# Walking through a nanobody interface with a Vibrio ruber enzyme

## The starting design

The starting design is a 118-residue nanobody directed at the glutathione-dependent formaldehyde-activating enzyme of Vibrio ruber. All structures and binding effects described here come from computation, and none should be taken as an experimental result.

Target sequence: MSHFQGSCLCHSVRYELVGELQKFFLCHCQRCRKETGSAHAANLFIKPTTFDWRSGADLVKTYHHPDSRYVKSFCQNCGSAVPSVIDHTMIVLPAGSLDSDLPLTPDANIFTDSQANWSKHSGSLPSFAQLPE

Starting binder: QVKLEESGGGLVQAGGSLRLSCAASGSTLFIFTIGWFRQAPGKEREFVADIYWKDGSTYYADSVKGRFTIYRDNYKNTVYLQMNSLKPEDTAVYYCNAEVFADYEYYWGQGTQVTVSS

The two are predicted to dock like this:
């Protein structure tokens, strides 16, 4: 049983979730790439005990993708992702929205057959602590 | 991929009982829930019950609570729906459904007919 707290970019939406982390995946499928505008989504799949919007519930907008269980919830003020309720038994939490300093490690990269060609070998890129000089 | 196969449907008198079975095969490691939906003629498919794969937690639609029991066999990839005190309004095709972590497609069985006569 873990305690998750987080917020959107503008901090108007804040949430609190108590639950059991089931999986932490980096998902490279096309749906996740389009939804994030990035190489992959980083999602925690959590069986909830309690979930509360601590502020800004009226700013949360939810997109339901047709003919699927896929949903995306986001702050309509700043556009950043916040937790989505898939059904009564699962919450999908975007890891980047966390304010809690939890010792989390992804379980796997999944759907890498659909990964973007430009994101392959990203582990071999030069690394800079800040902007490159 | 997950494949689901239902069995156990049939004709029963009101007040009677049936047990439905759903056997899961294929890539079952990432199954999150297995559950049941039903669809009566001319109506939309509606939720009946589901069970959390890992710990056995259950959830029921209000219309079946107290009459239906969902449970799993720990030694088989099989989920059962025990349906007691059946009513004519329970008549429908019952579909097994699986939810898989990070795979947002619907996984359905072929359906099994349950008919409750008055």
């Amino acid at each position: 049983m873990s305690h998750f707290q987080g917020s959107c970019l503008c901090h108007s939406v804040r949430y609190e979730l108590v639950g059991e982390l089931q999986k932490f995946f980096l998902c490279h499928c096309q749906r996740c790439r389009k939804e994030t505008g990035s190489a992959h989504a980083a999602n925690l799949f959590i069986k909830p005990t309690t979930f509360d919007w601590r502020s800004g519930a009226d700013l949360v907008k939810t997109y339901h993708h047709p003919d699927s269980r896929y949903v995306k919830s986001f702050c309509q003020n700043c556009g950043s992702a916040v937790p989505s309720v898939i059904d009564h038994t699962m919450i999908v939490l975007p890891a980047g929205s966390l304010d809690s300093d939890l010792p989390l490690t992804p379980d796997a990269n999944i759907f890498t057959d659909s990964q973007a060609n430009w994101s392959k070998h990203s582990g071999s890129l030069p690394s800079f602590a800040q902007l490159p000089e | 991929q997950v494949k689901l196969e239902e069995s156990g449907g049939g004709l029963v008198q009101a007040g009677g009982s049936l047990r439905l079975s759903c056997a899961a095969s294929g890539s079952t490691l990432f199954i999150f829930t297995i559950g049941w939906f039903r669809q009566a003629p001319g109506k939309e498919r509606e939720f009946v019950a589901d069970i959390y794969w890992k710990d056995g937690s259950t959830y029921y639609a209000d219309s079946v609570k107290g009459r239906f029991t969902i449970y799993r066999d720990n030694y088989k990839n099989t989920v059962y729906l025990q349906m007691n005190s059946l009513k004519p309004e329970d008549t429908a095709v019952y579909y097994c459904n699986a939810e898989v972590f990070a795979d947002y497609e619907y996984y359905w069985g072929q359906g099994t007919q349950v008919t409750v006569s008055s």

Residues are numbered sequentially along each chain, without an antibody numbering scheme.

The binder's CDR3 loop spans two neighboring patches. Its F101 and A102 lie on a strand surface that includes the target's K23, F25 and F45, while its N97, E99, Y104 and Y106 gather around the target's loop residue R69. In CDR1, F32 rests on the target's Q22, T89 and M90. CDR2 meets the target's K47 through Y52, D55 and S57, and its H88 through D50 and Y59, with help from framework residue F47.

Each variant adds one mutation to the template, meaning the best design so far, and is compared with it.

## Y52E

Versus the template, Y52E in CDR2 is predicted to bind worse. The tyrosine hydrogen-bonds to the target's Q22 and lies against both Q22 and K47. Glutamate forms a salt bridge with K47 but gives up Q22, and the binder's F32 loses touch with the target's T89. An exposed ion pair competes with water, so it may be poor payment for a well-seated ring. The template keeps Y52.

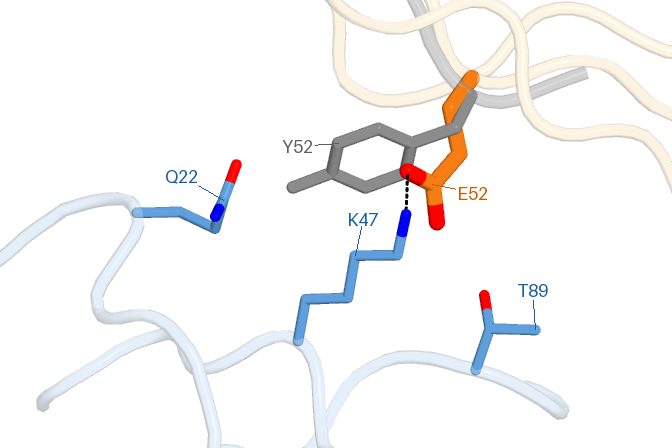
Y52E near target residues Q22, K47 and T89, with the old side chain in gray, the new one in orange and the target's residues in blue. Throughout, dashed lines are the polar contacts of just the one model drawn; only those that persist from model to model count as bonds in the text.

## D103G

For the binder carrying D103G in CDR3, the modelled association is disfavored relative to the template. The aspartate has no consistent contact with the target, and the glycine variant cannot be placed with confidence, so contacts offer no explanation. Glycine allows a backbone many more conformations and may loosen the loop. D103 stays.

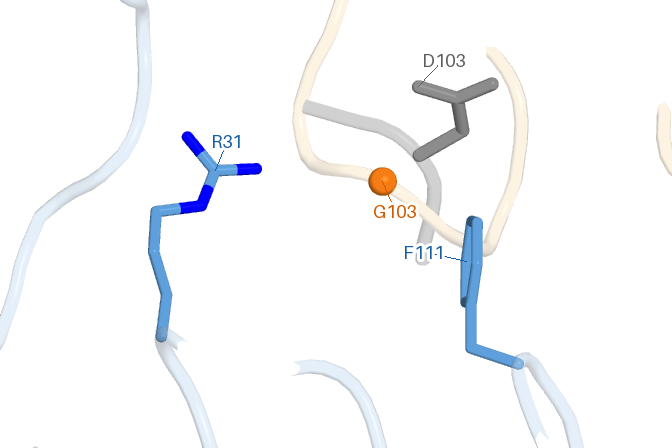
D103G with target residues R31 and F111.

## F30I

With F30I in CDR1, the binder is predicted to grip the target about the same. The phenylalanine only grazes the target's K23, and isoleucine finds no lasting partner. There seems to be little to lose here in this pose, and the template is unchanged.

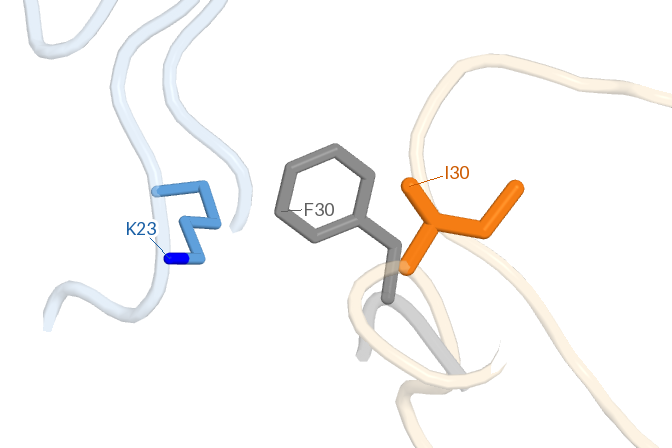
F30I beside the target's K23.

## N97I

For the N97I variant, the predicted affinity declines. This CDR3 asparagine hydrogen-bonds to the target's R69, which an isoleucine side chain cannot do. The new residue makes no stable contact, and the binder's Y106 also comes away from the target's D67. The site appears to suit a small polar group, and N97 is retained.

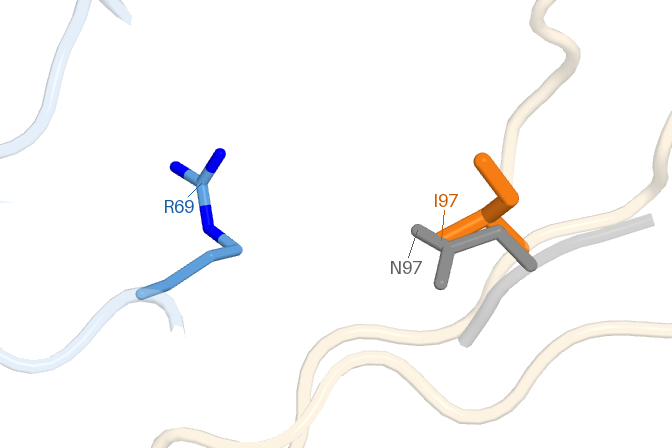
N97I beside the target's R69.

## Y104S

For Y104S in CDR3, the computed verdict is a large loss. The tyrosine nestles against the target's R69, Y70 and I86, and its backbone hydrogen-bonds to the backbone of R69. With serine, no reliable pose emerges. Serine could in principle make the same backbone bond, so the likelier cause is the missing ring that anchors the loop. Y104 remains.

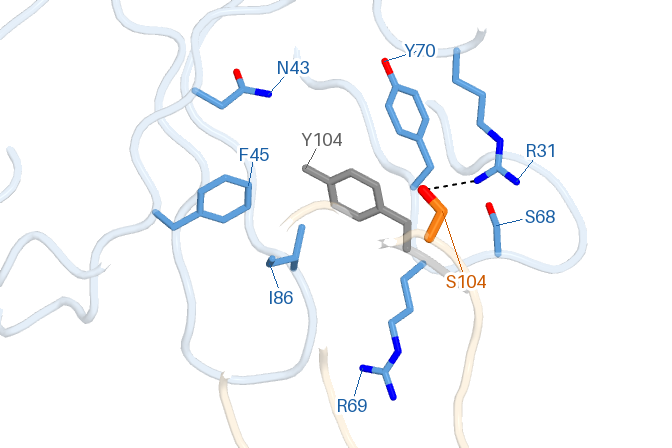
Y104S among target residues including R69, Y70 and I86.

## Y59W

When introduced into CDR2, Y59W has no appreciable effect on predicted binding. Tyrosine and tryptophan both lie against the target's H88, and the larger ring finds no further partner. Either aromatic seems adequate, so the template keeps Y59.

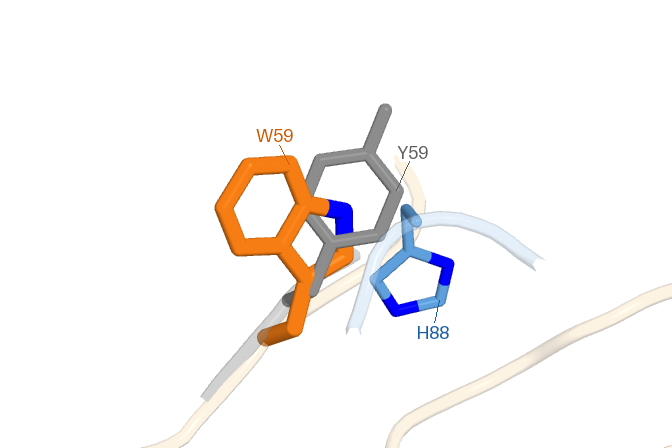
Y59W beside the target's H88.

## F101I

Versus the template, F101I in CDR3 is predicted to bind better. The phenylalanine touches the target's Q22, K23, F45 and M90. Isoleucine keeps K23 and F45, releases Q22 and M90, and picks up F25. A compact, branched side chain may fit more snugly against the target's aromatic rings.

The surroundings adjust too. The binder's E99 now reaches M90, while its Y59 leaves H88 and its E105 loses a salt bridge to the target's R31. This variant becomes the template.

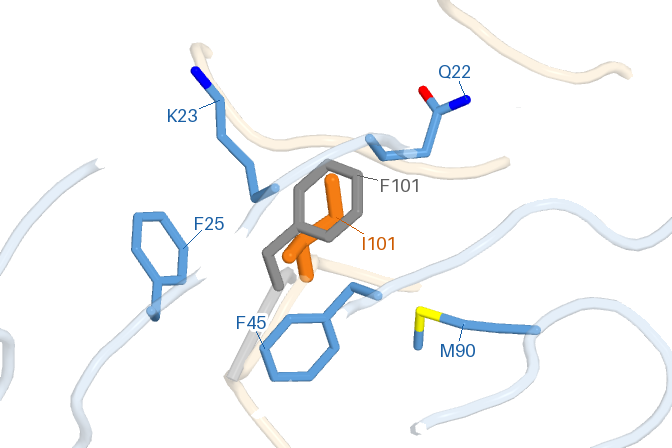
F101I among target residues Q22, K23, F25, F45 and M90.

## N97W

For the binder carrying N97W in CDR3, the modelled association is strongly disfavored relative to the template. Tryptophan trades the hydrogen bond to the target's R69 for contact with its D87, and the binder's Y106 again loses D67. Both hydrophobic replacements thus disturb the same neighbor, suggesting that asparagine helps organize this side of the loop. N97 stays.

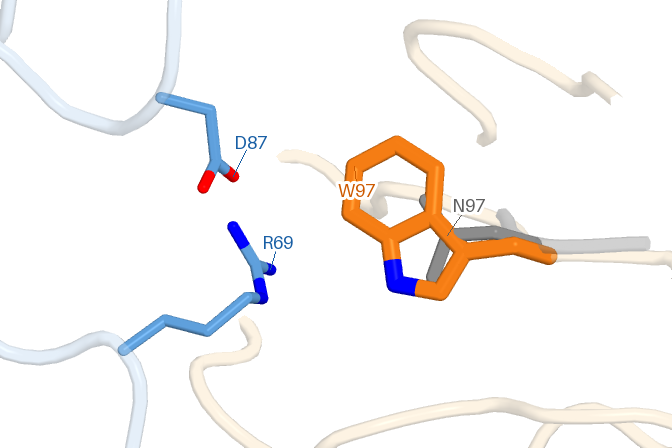
N97W with target residues R69 and D87.

## Y52H

With Y52H in CDR2, the binder is expected to grip the target about as well as before. In the current template, the tyrosine lies against the target's K47 and T89 and hydrogen-bonds to the T89 backbone. Histidine keeps K47 and bonds to Q22 instead, while the binder's E105 regains its salt bridge to R31. A polar ring apparently can stand in where glutamate could not. The mutation is not carried forward.

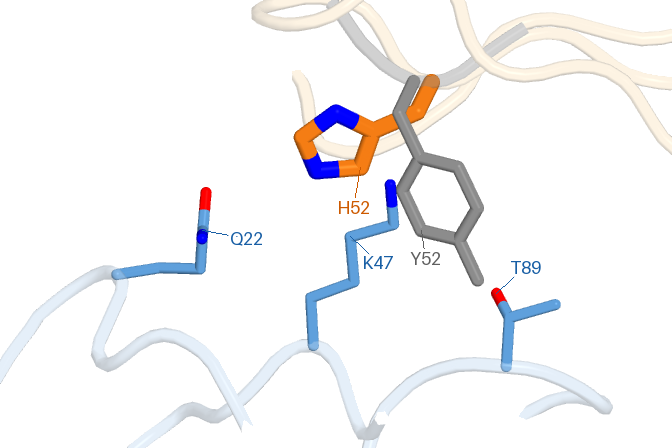
Y52H near target residues Q22, K47 and T89.

## Y104F

For the Y104F variant, the predicted affinity holds steady. Phenylalanine preserves this CDR3 position's backbone bond to the target's R69 and its packing with R69, Y70 and I86, and adds F45 and V92. The binder's Y59 and E105 also recover H88 and R31, without a net benefit. Set beside the serine result, this suggests that the ring matters and the hydroxyl is dispensable. The template keeps Y104.

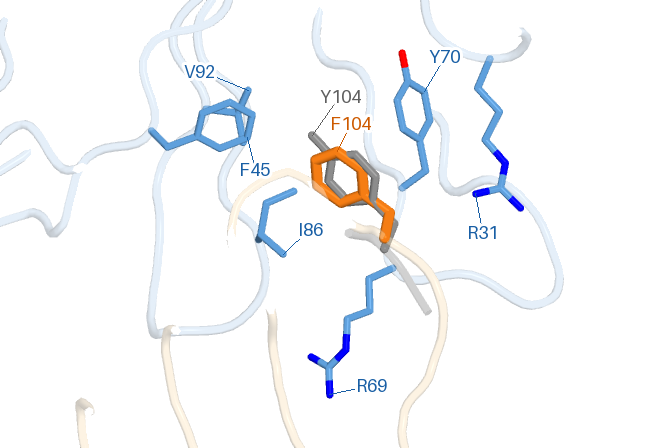
Y104F among target residues including F45, R69, Y70, I86 and V92.

## F30L

For F30L in CDR1, the computed verdict is a gain. In this template F30 rests on the target's K23 and F25, and leucine has the same partners. The differences appear in CDR3, where the backbones of D103 and E105 gain hydrogen bonds to the target's R69, and E99 meets its D87.

Local contacts do not explain the gain, though leucine may let the neighboring loop settle better. The earlier F30I was made before F101I, so it is not a clean comparison. L30 joins the template.

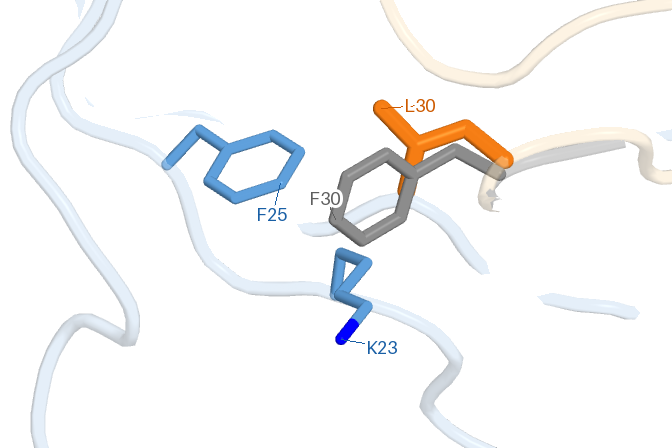
F30L with target residues K23 and F25.

## Y104F revisited

When introduced into the template that now carries L30, Y104F again leaves predicted binding about the same. The ring keeps the target's R69 and Y70 and the backbone bond, exchanging I86 for F45 and V92. The binder's N97 recovers a hydrogen bond to R69, but the CDR3 contacts that arrived with L30 disappear. Those contacts may therefore be only part of leucine's benefit. Y104 stays.

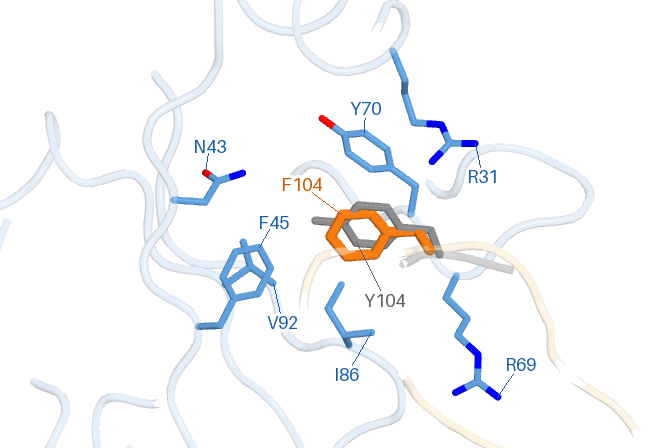
Y104F among target residues including F45, R69, Y70, I86 and V92.

## Y106W

Versus the template, Y106W in CDR3 is predicted to bind better. The tyrosine lies along the target's D67, S68 and R69 and hydrogen-bonds to the S68 backbone. Tryptophan keeps only the packing on S68 and R69, but its broader face may cover them more effectively, as aromatic rings pair well with arginine.

Elsewhere, the binder's T33 meets T89, Y59 returns to H88 and N97 bonds to R69. The salt bridge from its K54 to the target's E20 is lost, as are the contacts of E99 with D87 and D103 with R69. The gain may reflect this whole rearrangement. W106 is carried forward.

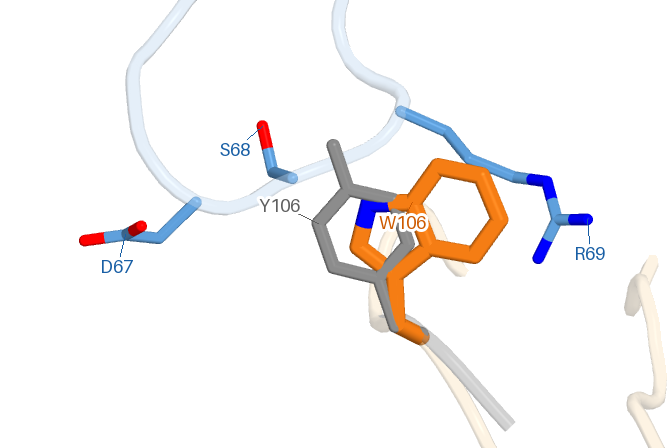
Y106W along target residues D67, S68 and R69.

## F32Y

For the binder carrying F32Y in CDR1, the modelled association is on par with the template. The ring stays on the target's Q22, T89 and M90, gaining a hydrogen bond to the T89 backbone but losing K47. The binder's E105 pairs with R31, while its E99 leaves M90. These exchanges seem to cancel, and F32 is retained.

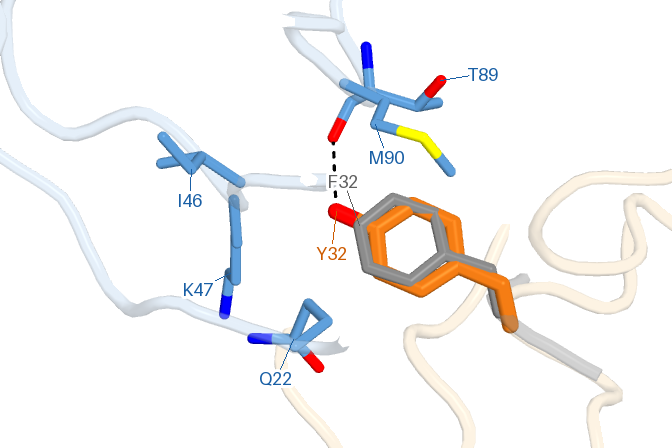
F32Y among target residues including Q22, K47, T89 and M90.

## Y52R

With Y52R in CDR2, the binder is predicted to grip the target much worse. Arginine reproduces the tyrosine's packing on the target's K47 and T89 and its bond to the T89 backbone, but puts a positive charge beside K47. The binder's S57 loses its hydrogen bond to that lysine, and I101 loses the target's F25. Repulsion is a plausible cause, although glutamate's result suggests that the missing ring counts too. Y52 remains.

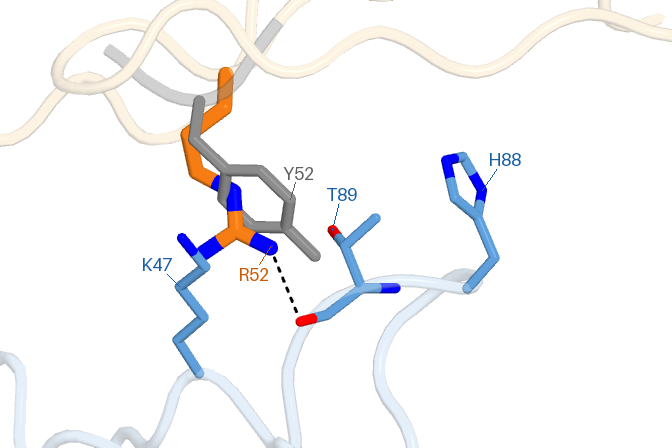
Y52R near target residues K47, H88 and T89.

## W106N

For the W106N variant, the predicted affinity declines. Where the CDR3 tryptophan lies firmly on the target's S68 and R69, asparagine only brushes D67, S68 and R69. The small amide probably offers too little surface, and the template keeps W106.

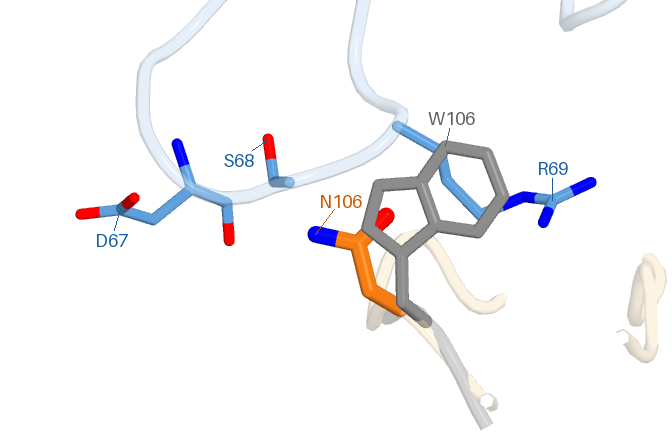
W106N along target residues D67, S68 and R69.

## W106E

For W106E in CDR3, the computed verdict is a loss. Glutamate might seem a natural partner for the target's R69, but it forms no salt bridge and merely skims D67, S68 and R69. As with asparagine, losing the broad ring is the simplest explanation. W106 stays.

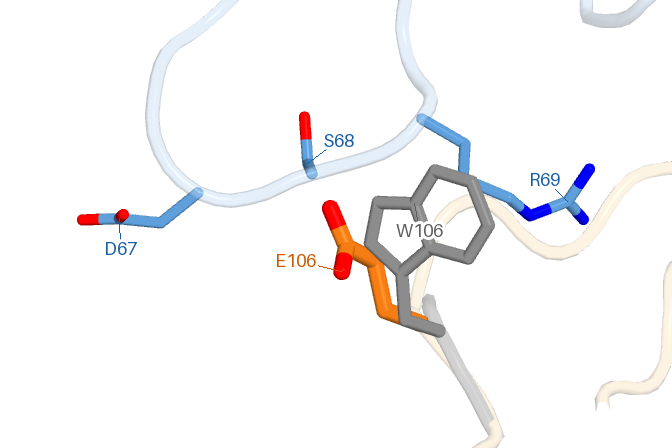
W106E along target residues D67, S68 and R69.

## The final design

The best design combines F30L, F101I and Y106W. It is predicted to bind far better than the starting design, and its interface is modelled with confidence.

Final binder: QVKLEESGGGLVQAGGSLRLSCAASGSTLLIFTIGWFRQAPGKEREFVADIYWKDGSTYYADSVKGRFTIYRDNYKNTVYLQMNSLKPEDTAVYYCNAEVIADYEWYWGQGTQVTVSS

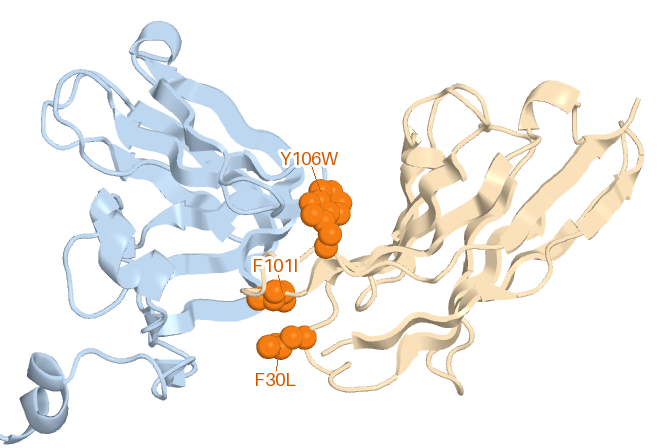
The final complex, with the target in pale blue, the binder in pale orange and the side chains at F30L, F101I and Y106W as orange spheres.

## What this target wants

Around the target's R69, the predictions favor aromatic cover with polar support: tyrosine or phenylalanine at binder position 104, tryptophan at 106 and asparagine at 97. The binder's E99 supplies a salt bridge there, though it is never varied. On the target's K23, F25 and F45 surface, they favor aliphatic side chains, with isoleucine at 101 and leucine at 30.

Near the target's Q22, K47 and T89, they favor rings: tyrosine or histidine at 52, and phenylalanine or tyrosine at 32. Against its H88, tyrosine and tryptophan serve equally at 59, alongside the binder's untested F47 and D50.

The predictions disfavor glutamate or arginine at 52, bulky hydrophobic residues at 97, glycine at 103, and smaller polar replacements for the rings at 104 and 106. An added salt bridge or hydrogen bond does not by itself improve predicted binding here, and every gain comes from refitting a hydrophobic side chain.